# Fitting a small binder to the loops of an M15C peptidase

This site on a peptidase M15C domain-containing protein poses a mixed chemical problem. Its loops carry tryptophans and valines, which tend to favor burial, among lysines and acids that need water or polar partners. A binder has to cover the first kind without stranding the second.

The target sequence: MTTESPKFRLSKRSETMLDGVLPKLAEVVRLAIKLTEVDFGVTAGRRTPEEQHRLYGQGRTESECRVKGVNSEYAQPNKAKVTWTLDSKHVSGRAVDLVPYVGKELKWDNDGKLGLWPKIAEAMKSASDELKVSIIWGGDWKVTLDRPHFELVEVVKPDRYLVQ

The starting design, a 92-residue minibinder: SKLDKMFENLENGDSSSADELFGSDDEAKEIFEDMAEDLKENPSPRVKRAFRKAKREYMKEVKASGSFDYDSPKDVAQANKGFGKLFLKALQ

Folding the sequences together gives this model.
């Protein structure tokens, strides 16, 4: 293993955002910051179930909330819906959002013209390969790209076979 | 196609094919089921218009992509999630 000093470190805010992210994904991020050509921050990590339940209540009635096991006090039927699920990968700690830093500021390169997102993704993929932790980058999606987003690949268990 | 089936079932508020379309992808199934339930329970002209607008916008992206596989479970699961975002936007 080389002993080269890393160019970047995760900020205190970014380390806080990794609390509750599954250890394997957090390890990929912590290695990626050492490998990356472009500095980045963790802008989203684990969302608590309580936070997701409050989001779910937006645009829904008390009855709709109760059917899903969401506290009916969170119902806000006059607001716009913001989610279709209680089972976001951010809730289970299986997703993170990473955003470039340029000059100590988050640089939200919305049209991708600065080419910053692929450099972060390259570091994440290199870390993923080294640690043998499979991930998906939302920037590789064929439609409706989500360039900040990274998530763990779900491992499908093999079928059990009867042993003779 | 599985993509066509996804949109037909959503438009009719029918989530019974969730296992067939998405297999073990529980997030995709929940999103599909919740959208179908909303379309079934809230069939207003505004909601139907938002659905059709979101579908048109999504299909433009699919055609521009040139590589989307209408029968791939992975592509259809991603389509369900991506369409879901466009539908939320159109409902605003």
């Amino acid at each position: 293993m080389t002993t080269e000093s890393p160019k970047f470190r995760l900020s205190k805010r970014s380390e806080t955002m990794l609390d509750g992210v599954l250890p394997k994904l957090a390890e990929v991020v912590r290695l990626a910051i050492k490998l990356t050509e472009v500095d980045f921050g963790v802008t989203a990590g684990r969302r608590t179930p309580e936070e997701q339940h409050r989001l779910y209540g937006q645009g829904r009635t008390e009855s709709e909330c109760r059917v899903k096991g969401v506290n009916s006090e969170y119902a806000q039927p006059n607001k716009a819906k913001v989610t279709w699920t209680l089972d976001s990968k951010h809730v289970s700690g299986r997703a993170v959002d990473l955003v470039p830093y340029v000059g100590k500021e988050l640089k939200w390169d919305n049209d991708g013209k600065l080419g910053l997102w692929p450099k972060i993704a390259e570091a994440m993929k290199s870390a993923s390969d080294e640690l043998k932790v499979s991930i998906i980058w939302g920037g590789d999606w064929k439609v409706t790209l989500d360039r900040p987003h990274f998530e763990l690949v779900e491992v499908v268990k093999p079928d059990r076979y009867l042993v003779q | 196609s599985k993509l066509d089936k996804m949109f037909e079932n959503l438009e009719n508020g029918d989530s019974s094919s969730a296992d067939e379309l998405f297999g073990s992808d529980d997030e995709a199934k929940e999103i599909f089921e919740d959208m179908a339930e909303d379309l079934k329970e809230n069939p207003s002209p505004r909601v139907k218009r938002a659905f059709r607008k979101a579908k048109r916008e999504y299909m433009k992206e699919v055609k521009a992509s040139g590589s989307f596989d209408y029968d791939s479970p992975k592509d259809v699961a991603q389509a369900n999630k991506g369409f879901g975002k466009l539908f939320l936007k159109a409902l605003q």

Every structure, gain and loss described here was computed, not measured. A script chose the changes, making each mutant from the best design so far, against which it was then judged.

## The surface around target W84

The first mutant carried L91->F, enlarging a leucine in binder helix 5 that rested against target W84. Predicted affinity decreased. The phenylalanine kept that contact and reached target K81, while binder E27 came near target E151. Repulsion between those acids may have offset the extra packing.

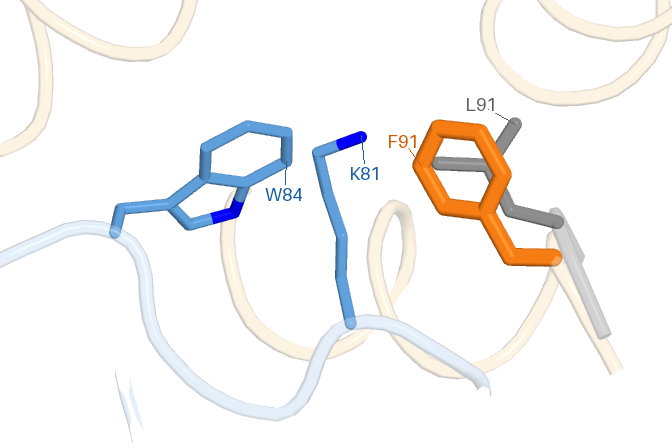
L91->F beside target K81 and W84, with the old side chain in gray, the new one in orange and target residues in blue. Each close-up shows one of several predicted models, with close polar atoms joined by dashes; the text follows the consensus of the predictions, so the two can differ.

In M35->Y/D38->Y/Q78->L, two changes fell in helix 3, where M35 and D38 touched target W84 and D38 formed a salt bridge with target K81. Q78, in helix 5, lay against target W141. The mutant ranked far lower. No reliable complex emerged, though two new rings beside one tryptophan could have caused crowding.

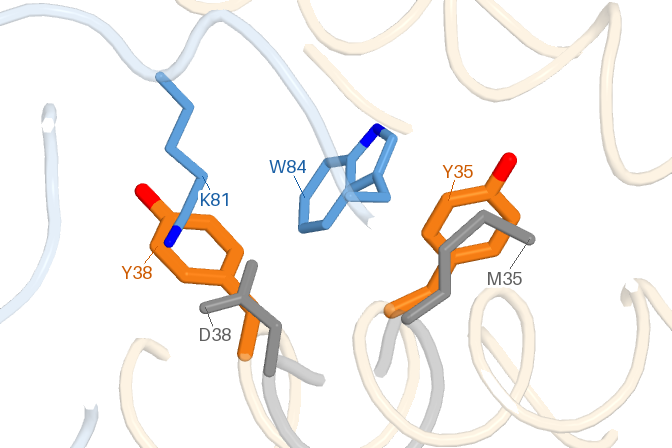
D38->Y and M35->Y with target K81 and W84.

M35->W/G84->W replaced the same methionine and a helix 5 glycine whose backbone hydrogen-bonded to target W84. The pair was predicted to be very damaging, and the binder's placement became uncertain. There may have been too little room for two more tryptophans.

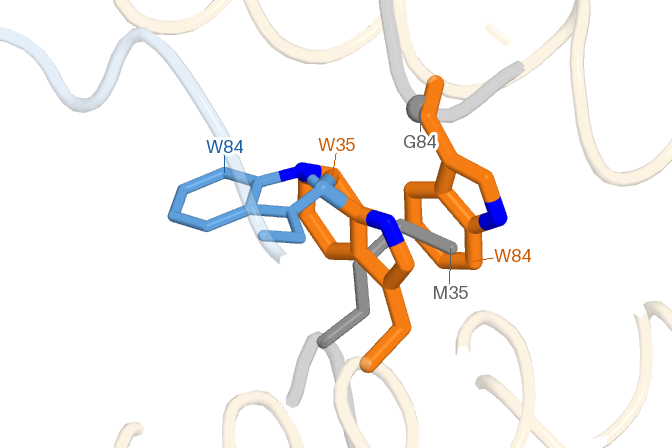
Binder changes M35->W and G84->W around target W84.

E30->V/S65->V/L88->V put valines in three helices. Binder E30 had hydrogen-bonded to target T85 and the backbone of L86 and D87, S65 had grazed target K142 and V143, and L88 had nestled against target K81 through W84. Predicted affinity fell sharply, with no dependable binding geometry. Valine lacks both glutamate's polar tip and leucine's reach, and either loss could have mattered.

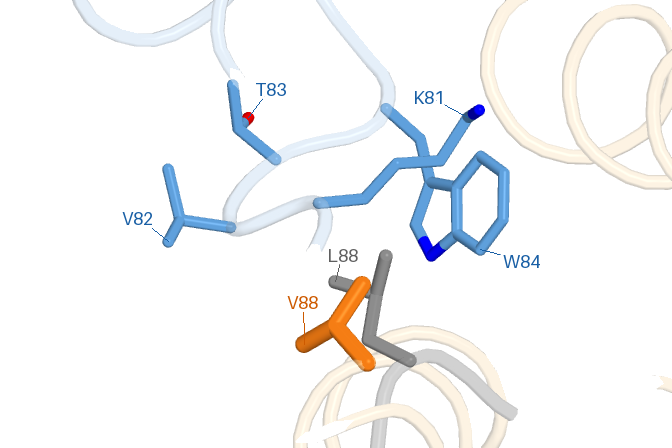
L88->V against target K81, V82, T83 and W84.

E30->S/F68->Y/L88->W revisited two of those positions and added a hydroxyl to F68, a binder loop residue touching target V143. This was computed to be strongly unfavorable. The new contacts could not be trusted, but serine may have been too short or tryptophan too bulky.

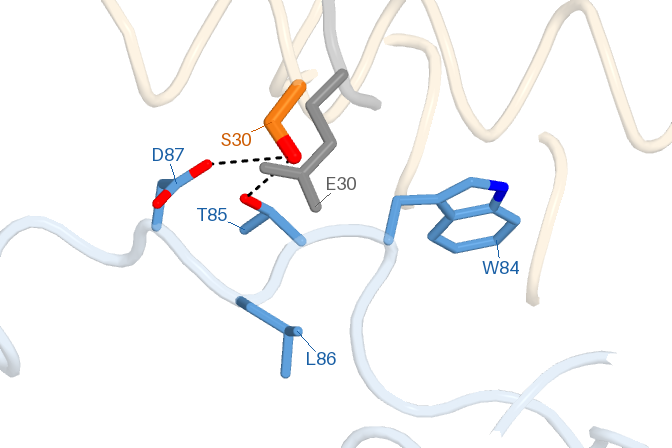
E30->S beside target W84, T85, L86 and D87.

Y58->F/K85->G/F87->E altered a helix 4 contact with target V143, a salt bridge to target D146 and a ring lying on target W84, respectively. The mutant ranked far lower and could not be placed with confidence. Putting a charge against the tryptophan and a flexible glycine in helix 5 were both plausible costs.

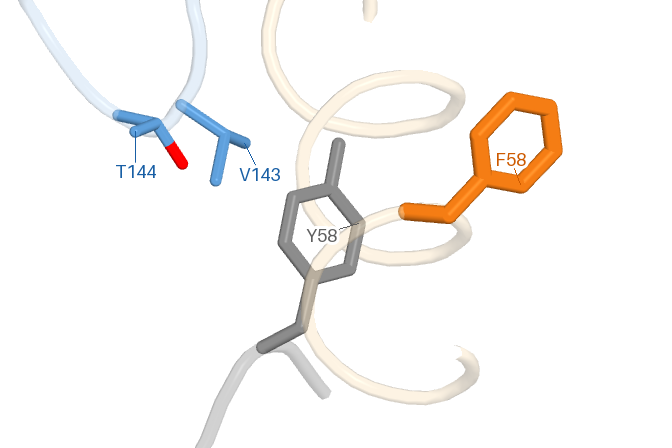
Y58->F near target V143 and T144, overlaid on the earlier design's pose.

## Binder helix 3 and the loop leading into it

S24->L changed a binder loop serine that had no lasting contact with the target. Predicted affinity increased, and this became the best design so far. The leucine found no steady partner either, but binder D25 gained a salt bridge to target K89. Meanwhile, binder D25 and D26 approached the like-charged target E154, and binder V62 left target V143. The loop may have settled differently, though these contacts do not clearly explain the gain.

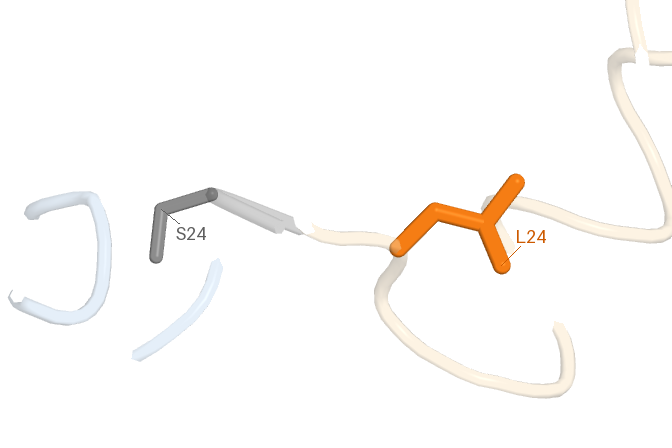
S24->L with the old binder overlaid on the new pose and no target residue near enough to draw.

F22->V/D26->P/D34->L replaced a helix 2 residue with no steady target partner and two helix 3 acids. D26 had paired with target K157, while D34 had bridged target R60 and K68, hydrogen-bonded to Y56 and touched W84. The combination was expected to hurt badly. The proline lay against target E154, and the leucine met only target W84 and T85. Losing the polar network of D34 was a likely cause, though that change was not tested alone.

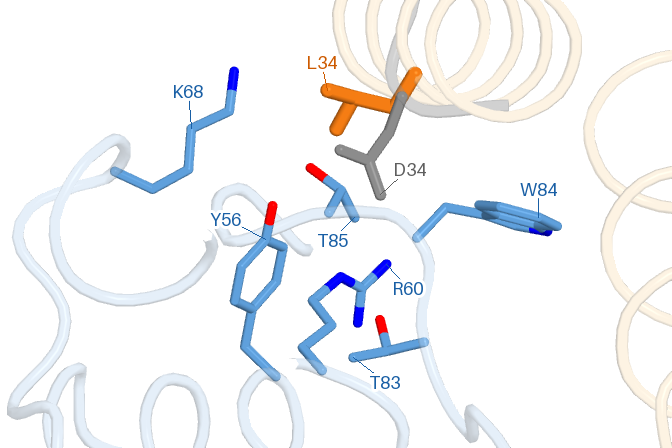
D34->L among target Y56, R60, K68, T83, W84 and T85.

G23->D/E37->D/V76->D introduced three aspartates. Of the old binder residues, only E37 had a steady partner, forming a salt bridge with target K68. Predicted affinity dropped steeply, and no clear arrangement emerged. Extra charge on an already acidic binder, or aspartate's poor fit in helices, might have been responsible.

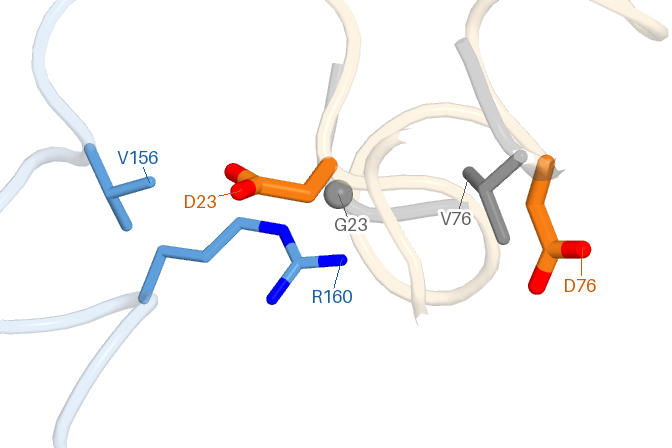
V76->D and G23->D overlaid on the earlier design's pose, with target V156 and R160.

D38->Y/G84->S changed the acid paired with target K81 and the glycine bonded to target W84. This mutant ranked lower. The tyrosine lay against both target residues without the salt bridge, while the serine kept the backbone bond and added contact with the tryptophan. Elsewhere, some packing was gained, but binder N42 lost a hydrogen bond to target E64 and binder K85 left target T144. The polar losses may have outweighed the gains.

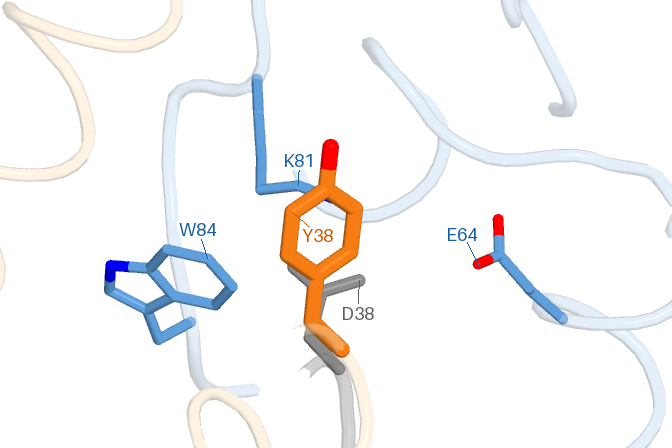
D38->Y with target E64, K81 and W84.

D26->E/E27->R/L91->F lengthened the acid paired with target K157, enlarged the leucine on target W84 and reversed the charge of E27, which touched target S88 and bonded to K89. It was predicted to be highly damaging. The modelled complex was unreliable, but arginine could have repelled target K89, and L91->F had already been unfavorable alone.

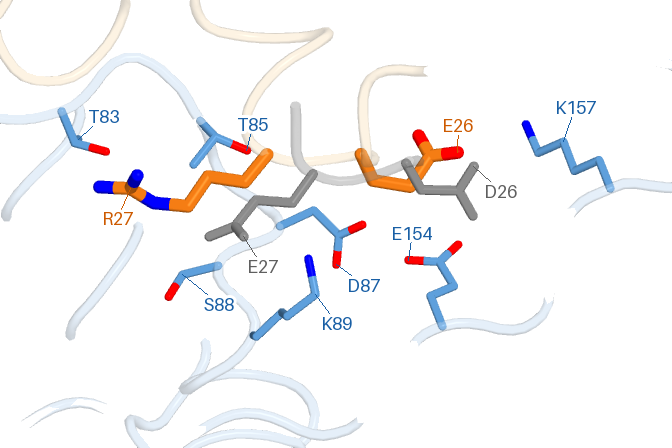
E27->R and D26->E overlaid on the earlier design's pose, near target S88, K89, E154 and K157.

E30->D/Y58->L shortened the acid hydrogen-bonded to target T85 and D87 and trimmed the ring on target V143. The pair was computed to be favorable and was carried forward with S24->L. Binder D30 kept the T85 bond, lost its contacts with the like-charged D87 and paired with target K68, which binder E37 released. Binder L58 still covered V143, while binder E61 and L86 gained packing against target T144. Better charge placement or a closer fit could explain the result.

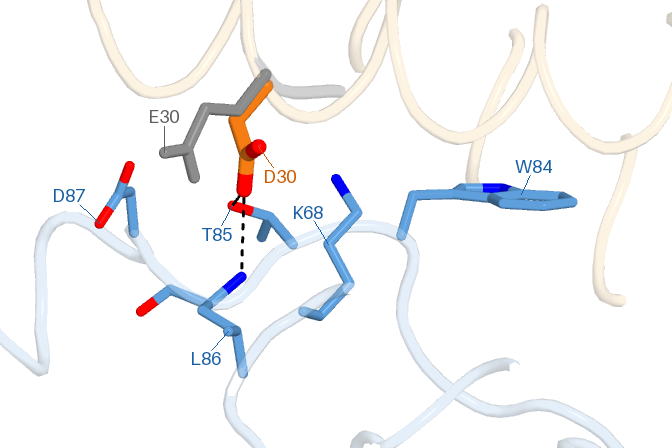
E30->D among target K68, W84, T85, L86 and D87.

## Where helices 3 and 5 meet the target's loops

G84->A/K85->N changed the glycine bonded to target W84 and a lysine that by now only brushed target W141, T144 and D146. Predicted affinity decreased greatly. Alanine kept the backbone bond, and asparagine had no stable partner. Binder D30 lost its salt bridge to target K68, although binder E27 regained one to target K89. These modest shifts hardly explain so large a drop.

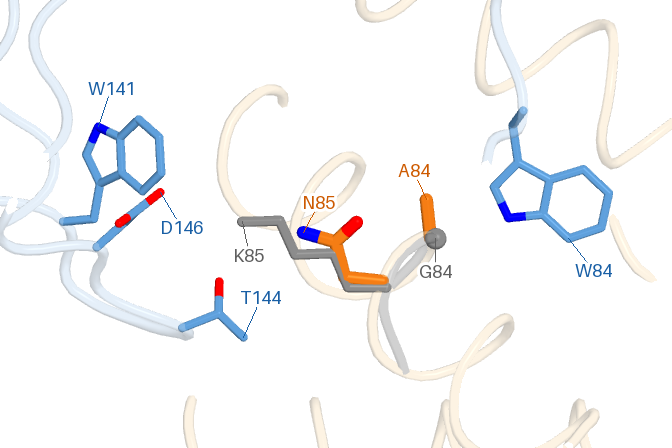
G84->A and K85->N with target W84, W141, T144 and D146.

In E27->K/I31->V, the old glutamate had rested on target K89 near E151, and the isoleucine had spanned target W84 and T85. The mutant ranked far lower. Lysine formed salt bridges with target D87 and E154, but valine no longer reached T85, and binder D30 parted from target K68. The new charge pairs apparently could not make up for those losses.

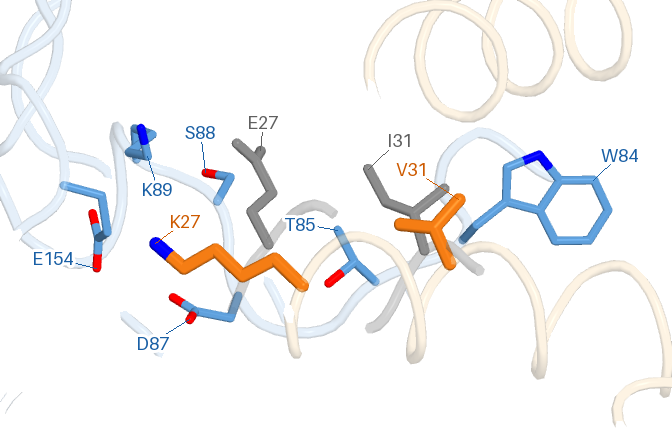
E27->K and I31->V with target W84, T85, D87, S88, K89 and E154.

A79->G/L88->V shrank two helix 5 residues, an alanine skimming target V143 and the leucine against target K81 through W84. This was expected to hurt considerably, and it left the binder's position unresolved. Both replacements favor helices less than the originals, so the helix itself may have suffered.

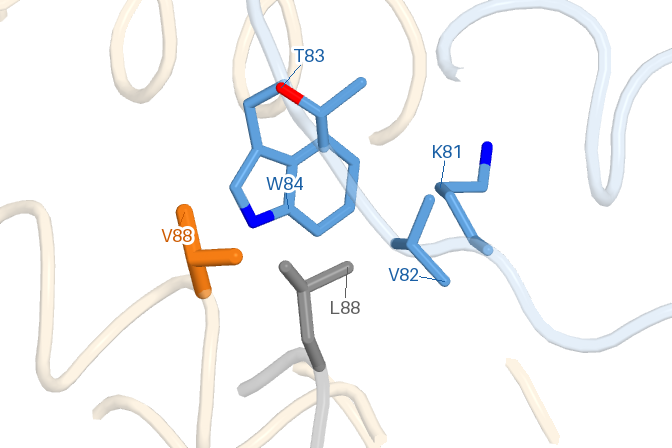
L88->V overlaid on the earlier design's pose, beside target K81, V82, T83 and W84.

D75->E/Q78->K altered two partners of target K142. Binder D75 had paired with its charge, while Q78 had bonded to its backbone and touched target W141. The changes were computed to be very unfavorable, yielding no trustworthy structure. A new lysine beside K142 may have brought repulsion, or the longer acid may have fitted poorly.

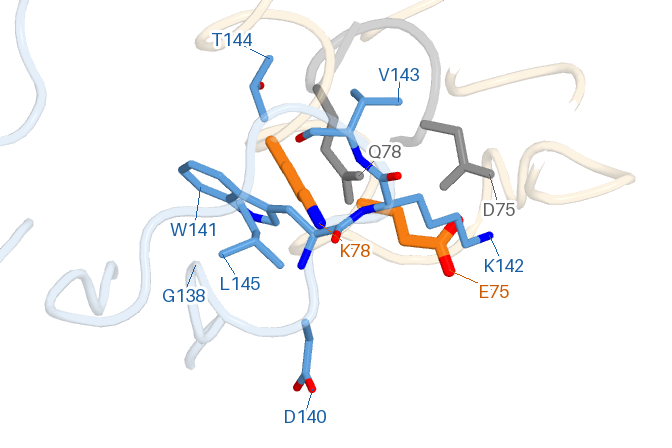
Q78->K and D75->E overlaid on the earlier design's pose, near target D140, W141, K142 and V143.

E27->Y/D34->L removed the acid resting on target K89 and the one linking target Y56, R60 and K68. Predicted affinity fell a long way, and no convincing complex was found. As in the earlier mutant with D34->L, leucine's inability to satisfy those polar groups was a reasonable suspect.

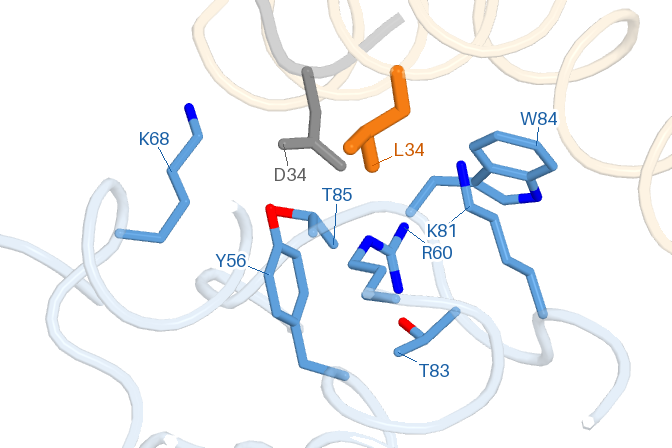
D34->L with target Y56, R60, K68 and W84 among its neighbors.

D26->S/E27->Y/D38->Y replaced three helix 3 acids. D26 now lacked a steady partner, E27 touched target K89 near E151, and D38 met target K81 and W84 near E64. The mutant was predicted to be advantageous and was kept. Binder S26 hydrogen-bonded to the backbone of target V155 and K157. Binder Y27 lay against target S88, K89, V155 and K157 and hydrogen-bonded to S92, while binder Y38 covered target K81 and W84. Binder D30 traded its bonds to target K68 and T85 for a salt bridge with K157.

Broader packing and less repulsion between acids probably contributed. Both tyrosines had also appeared in lower-ranking mutants, so no single change can take the credit.

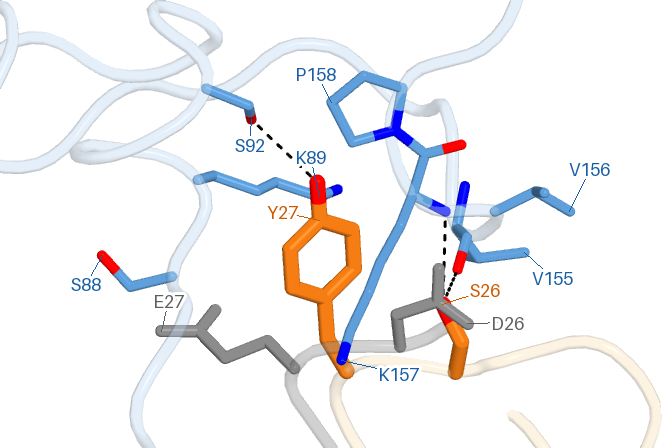
E27->Y and D26->S with target S88, K89, S92 and V155 through P158.

## What this target wants from a binder

The best design overall combined S24->L/D26->S/E27->Y/E30->D/D38->Y/Y58->L. It ranked far higher than the start, and its interface was predicted with confidence.

Its sequence: SKLDKMFENLENGDSSSADELFGLDSYAKDIFEDMAEYLKENPSPRVKRAFRKAKRELMKEVKASGSFDYDSPKDVAQANKGFGKLFLKALQ

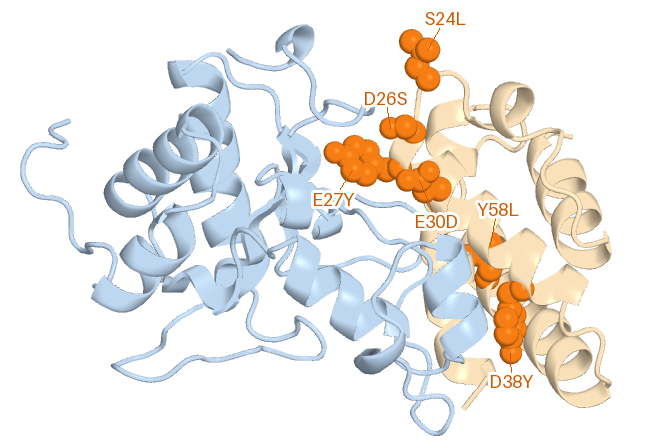
The final complex, with the target in pale blue, the binder in pale orange and side chains that differ from the start as orange spheres.

The predictions favor a hydrophobic cradle for target W84, built from binder I31, M35, Y38, F87, L88 and L91, with glycine at 84. Beside it, they favor an aspartate at 34 facing target Y56, R60 and K68. At the target's W141 to D146 loop, the preferred design covered V143 with nonpolar binder L58, V62 and F68, and supplied polar partners through binder E61, D75, Q78 and K85. Toward target V155 and K157, the favored combination was a small polar residue at 26, tyrosine at 27 and a short acid at 30, with leucine at 24 in the preceding loop.

The predictions argue against phenylalanine at binder position 91. More tentatively, since these changes came in groups, they discourage enlarging G84, resizing L88, putting rings at 35, making 34 nonpolar or placing a positive charge at 27. Added packing or salt bridges did not ensure a higher rank, so each new contact is best weighed against those it displaces.